# Tuning an antibody against a phage tail assembly protein

The starting design is an antibody Fv that sits across helices and adjoining loops of a phage tail assembly protein from Stenotrophomonas. All structures here are computed, so every outcome is a prediction and none is a measurement.

Target: MLRLARTNTVHLPVELRIPTDQPNVFATGTIQCQVKILAREEIKAIQDNPVEDEEYLRKILVSVAGLGDADGKAIEGDAALEEVFNGPFFAFLQPAIIGAYFDQFGRAHVKNSKPSRGR

Starting design: VH: QVQLVQSGAEVKKPGSSVKVSCKASGGTFRNPVDSWVRQAPGQGLEYLGWIVPEMGETKYNEKFKGRVTITADKSTSTAYMELSSLRSEDTAVYYCARDNLIFLPFSNGGEYWGQGTMVTVSS VL: DVVMTQSPLSLPVTLGQPASISCRSSQSLYHFFLGNLLYWFQQRPGQSPRRLIYKADHRDSGVPDRFSGSGSGTDFTLKISRVEAEDVGVYYCMQSLEYPLTFGQGTKLEIK

Numbering is sequential along each chain, not by an antibody scheme. Binder residues are marked heavy or light, and all others are the target's.

In CDR-H3, heavy F103 rests on I98 and F102, while the loop's backbone hydrogen-bonds to D53. In CDR-L1, light F33 nestles among I43, Y101, F102, F105 and G106. Heavy R30 forms a salt bridge with E54, CDR-H2 covers F90 to F92, and CDR-L2 lies against P50.

## 1. Light H31L and F33I

Light H31L with light F33I is expected to reduce affinity greatly. Both original rings touch F102, and the variant cannot be placed reliably on the target. Lost aromatic packing is a plausible cause, but neither edit is tested alone.

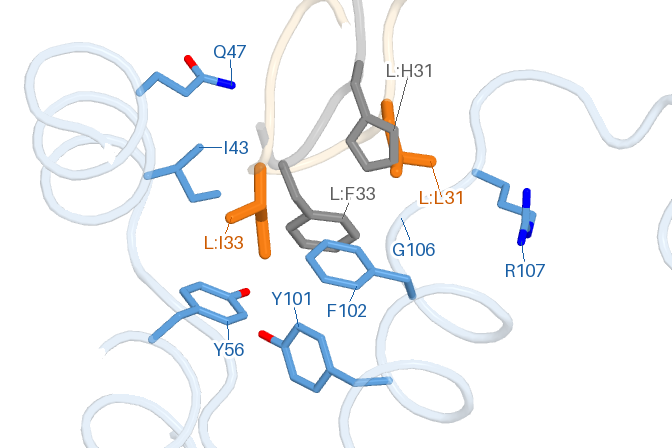
Light F33I and H31L near Y101 and F102, with old side chains gray, new ones orange and target residues blue. Here and below, any dashes link polar atoms that lie close in one sampled model; the text follows the consensus of the predictions, so the two can differ.

## 2. Light H58F and Y99F

Light H58F with light Y99F is predicted to be beneficial, and this variant becomes the current lead. Light F58 still lies on D48 and P50 but loses histidine's hydrogen bonds to the target backbone. As the pose shifts, light F99 meets N112, which also hydrogen-bonds to the backbone of light S96. These gains may outweigh the loss.

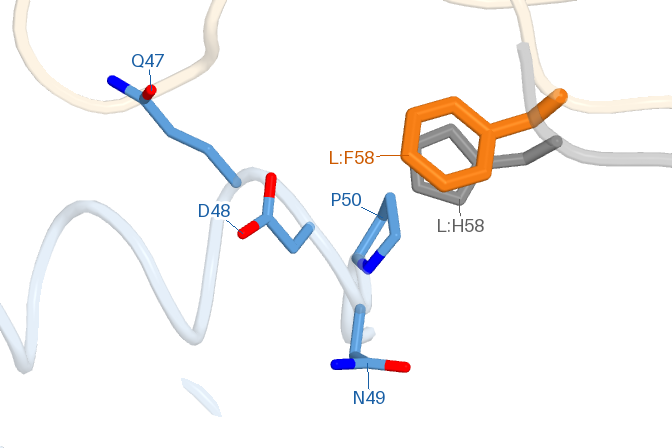
Light H58F beside Q47, D48 and P50.

## 3. Heavy F106Y

Heavy F106Y leaves predicted binding essentially unchanged and is not kept. Neither ring holds a steady contact. In the shifted pose, light F32 reaches H109 while light S96 loses its bond to N112.

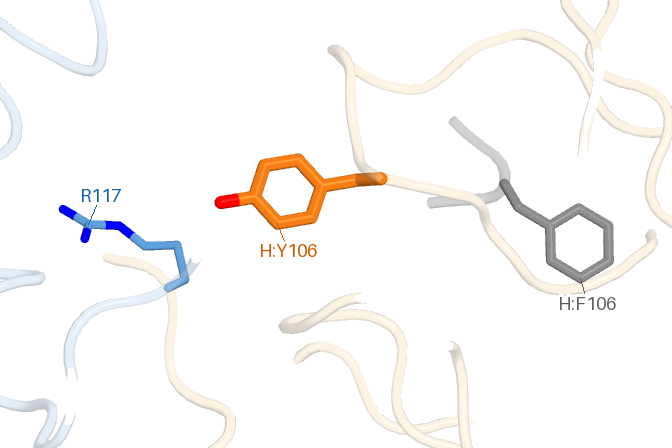
Heavy F106Y near R117, with the old binder laid onto the new pose.

## 4. Heavy L101G, F103A and F106Y

The variant with heavy L101G, F103A and F106Y is expected to be a weaker binder. Heavy F103 spans I98, G99, F102 and S113, whereas alanine reaches only F102. Heavy Y106 gains hydrogen bonds to D103 and R107, but these may not compensate for the missing ring.

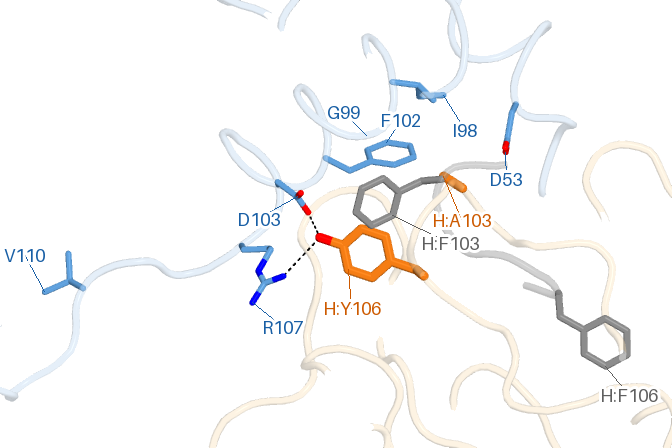
Heavy F103A and F106Y near I98, F102, D103 and R107.

## 5. Heavy F103M, light F33L and F58N

Combining heavy F103M with light F33L and F58N is predicted to be strongly deleterious. The edits remove rings from the F102 patch and from P50, and no dependable pose emerges. The replacements may fill these surfaces poorly, though their effects cannot be separated.

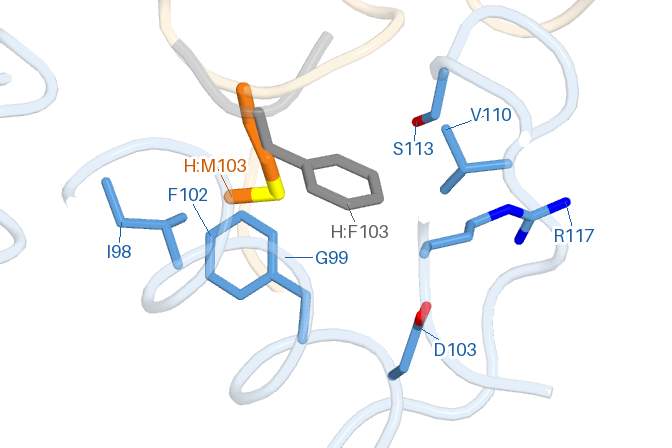
Heavy F103M near I98 and F102, with the variant laid onto the earlier pose.

## 6. Heavy F106Y, light D57K and F58H

With heavy F106Y and light D57K and F58H, predicted binding is improved, and all three edits carry forward. Light K57 forms a salt bridge with D48 where aspartate had no steady contact, despite the like-charged K44 nearby. The restored light H58 hydrogen-bonds to the Q47 backbone, and heavy Y106 touches S113. Since heavy F106Y alone is neutral, the light edits probably contribute.

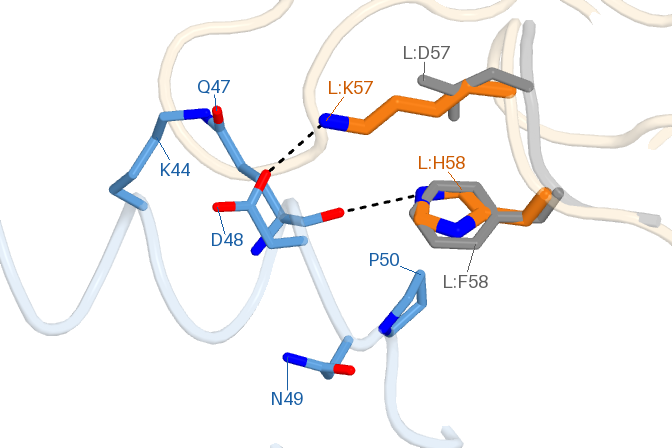
Light F58H and D57K near K44, Q47, D48 and P50.

## 7. Heavy R30I

Heavy R30I is far inferior to the current lead by the score. Isoleucine touches F90 and A91 but cannot reproduce arginine's salt bridge to E54 or its hydrogen bond to the F85 backbone. The pose also shifts, and heavy I102 loses its hold on D53, so the cost may be partly indirect.

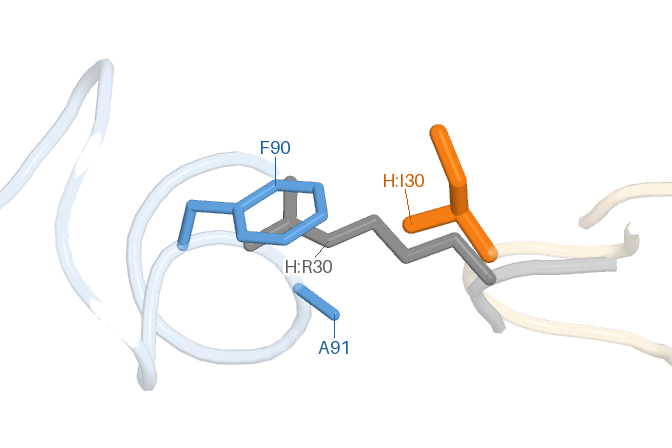
Heavy R30I near F90 and A91, with the old binder laid onto the new pose.

## 8. Heavy M55L and light S96T

Heavy M55L with light S96T sharply reduces predicted binding. Heavy L55 keeps F92 but loses A91, and light T96 lacks the backbone bond to N112. Either branched side chain might drive the accompanying shift, which breaks the CDR-H3 backbone bonds to D53.

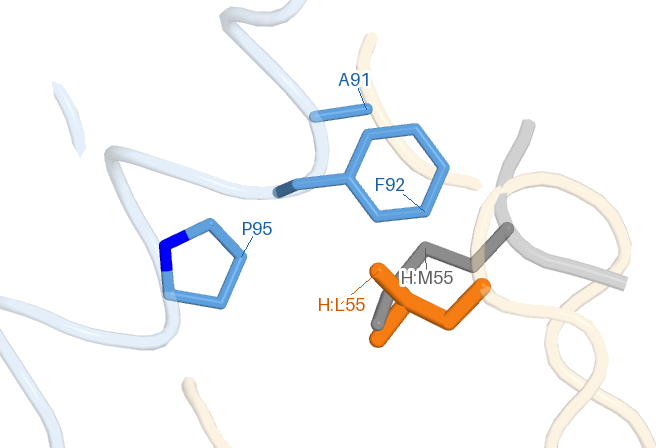
Heavy M55L beside A91, F92 and P95.

## 9. Heavy E57V

Heavy E57V is predicted to be neutral and is set aside. Glutamate only grazes P115 and valine makes no lasting contact, suggesting that this charge matters little.

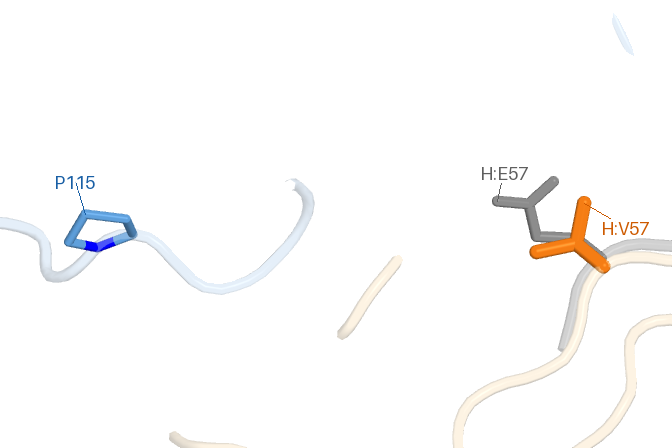
Heavy E57V near P115.

## 10. Heavy R30L and L104I, light F33I

With heavy R30L and L104I plus light F33I, predicted binding is about unchanged, so the current lead stays. The E54 salt bridge and D53 hydrogen bonds disappear, heavy I104 leaves S113, and light I33 covers less of the aromatic patch. New hydrogen bonds in the shifted pose, from heavy Y106 to D103 and from light H31 to the F102 backbone, may compensate. Neither heavy R30 nor light F33 appears indispensable in every setting.

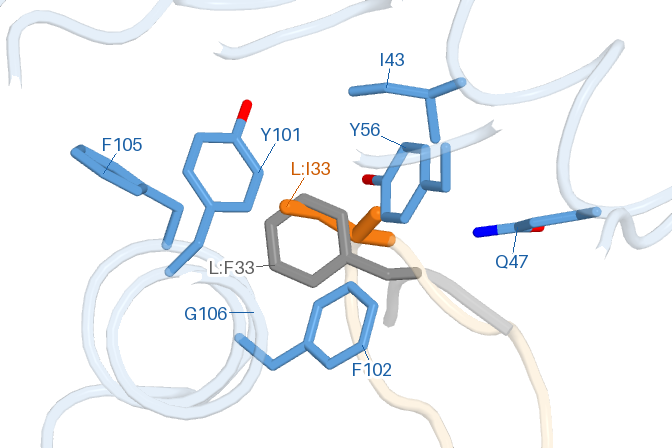
Light F33I among I43, Q47, F102 and F105.

## 11. Light G35Q and E98Q

Light G35Q with light E98Q is expected to give a much weaker binder. The glutamines make fuller contact with Q47 and K111, respectively, but light F33 loses I43 and heavy I102 loses its bond to D53. Replacing the flexible glycine may distort CDR-L1, although the lost charge could also matter.

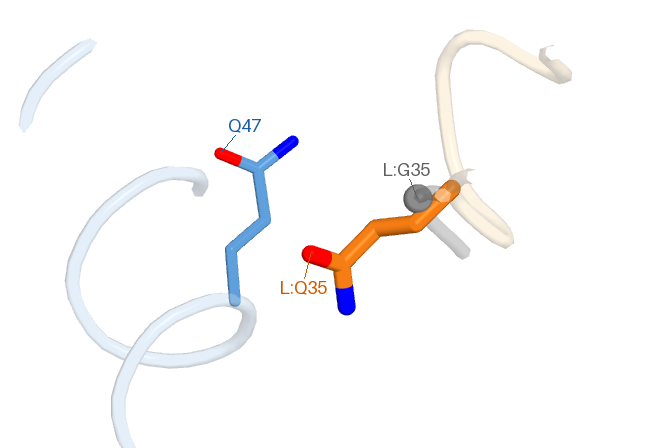
Light G35Q beside Q47.

## 12. Heavy L101G

Heavy L101G is expected to enhance affinity and joins the current lead. The contacts do not explain this, since both residues merely brush D53. Glycine may let CDR-H3 settle with less strain. The result also points to heavy F103A as the likely liability in variant 4.

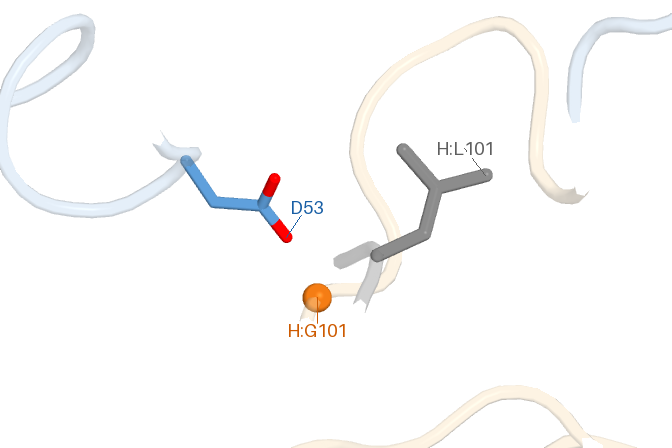
Heavy L101G beside D53.

## 13. Heavy N31M, light L34S and E98D

Heavy N31M with light L34S and E98D is predicted to be deleterious. Heavy M31 trades F90 for A91 and P95, light S34 gives up most of leucine's contact with F102, and light D98 has no steady partner. A small polar residue probably suits the hydrophobic F102 poorly, but that edit is not isolated.

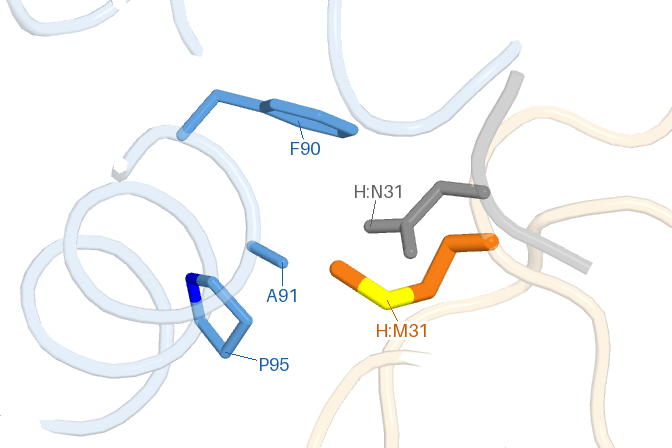
Heavy N31M near F90, A91 and P95.

## 14. Heavy E54L and M55T, light K57S

Heavy E54L and M55T with light K57S are together predicted to be neutral and are not adopted. Both heavy positions keep their partners along F90 to F92. Light S57 loses the D48 salt bridge but also avoids K44, changes that may cancel.

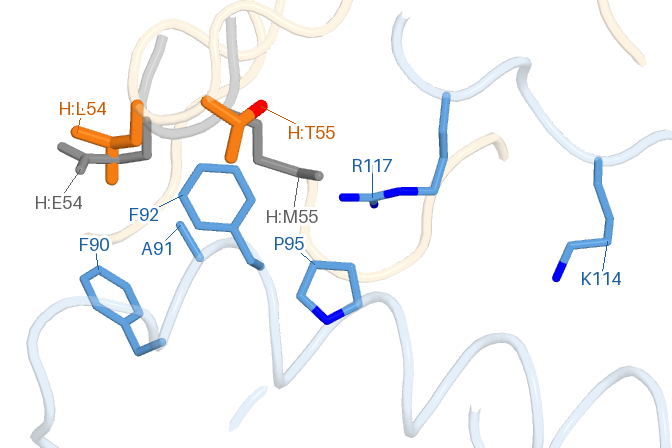
Heavy M55T and E54L near F90, A91 and F92.

## 15. Light F32V

Light F32V is inferior by the score. Its backbone bond to Q47 survives, but valine touches G106 in place of I43 and A108. The longer reach of the ring seems to matter.

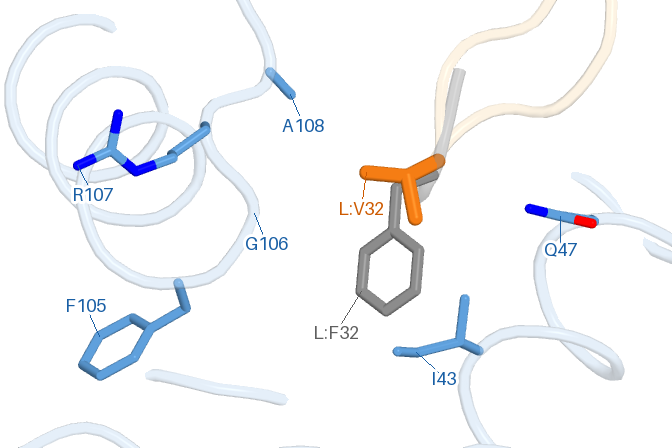
Light F32V near I43, Q47, G106 and A108.

## 16. Heavy F29L

Heavy F29L leaves predicted binding about unchanged and is not retained. Neither side chain steadily engages the target.

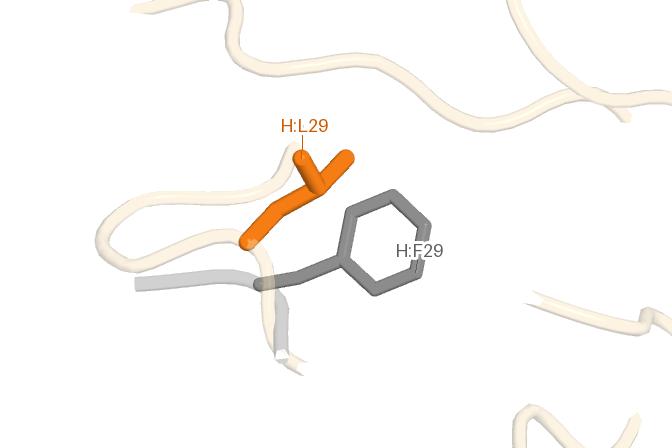
Heavy F29L, with no target residue close enough to draw.

## The final design and what the target wants

Variant 12 is the best overall and is far superior to the start by the score. It carries heavy L101G and F106Y with light D57K and Y99F.

Final design: VH: QVQLVQSGAEVKKPGSSVKVSCKASGGTFRNPVDSWVRQAPGQGLEYLGWIVPEMGETKYNEKFKGRVTITADKSTSTAYMELSSLRSEDTAVYYCARDNGIFLPYSNGGEYWGQGTMVTVSS VL: DVVMTQSPLSLPVTLGQPASISCRSSQSLYHFFLGNLLYWFQQRPGQSPRRLIYKAKHRDSGVPDRFSGSGSGTDFTLKISRVEAEDVGVYYCMQSLEFPLTFGQGTKLEIK

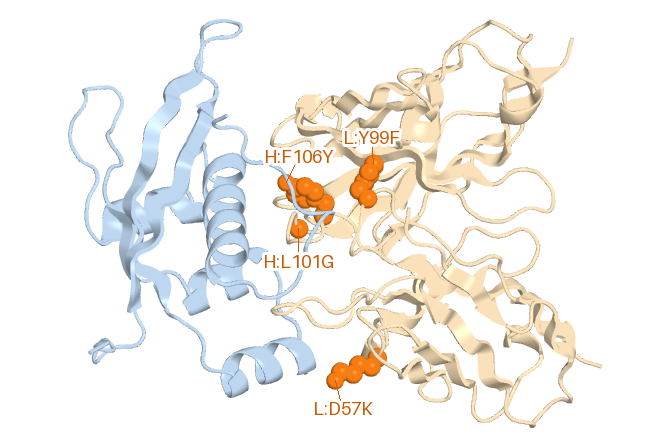
The final complex, with the target pale blue, the binder pale orange and side chains that differ from the start as orange spheres.

The predictions favor large hydrophobic side chains over the surface formed by I43, I98, Y101, F102 and F105. Phenylalanines at heavy 103, light 32 and light 33 cover it, supported by light H31 and L34.

Around this patch they favor polar anchors: heavy R30 against E54, light H58 against the Q47 backbone, the light S96 backbone against N112, and the CDR-H3 backbone against D53. Glycine is preferred to leucine at heavy 101, while heavy 29, 54 and 57 appear tolerant of the substitutions tried.

The predictions argue against shrinking the central rings or adopting edits that pull CDR-H3 away from D53. Every large loss with an interpretable pose breaks hydrogen bonding to D53, and variant 10, which tolerates that break, gains other bonds in exchange.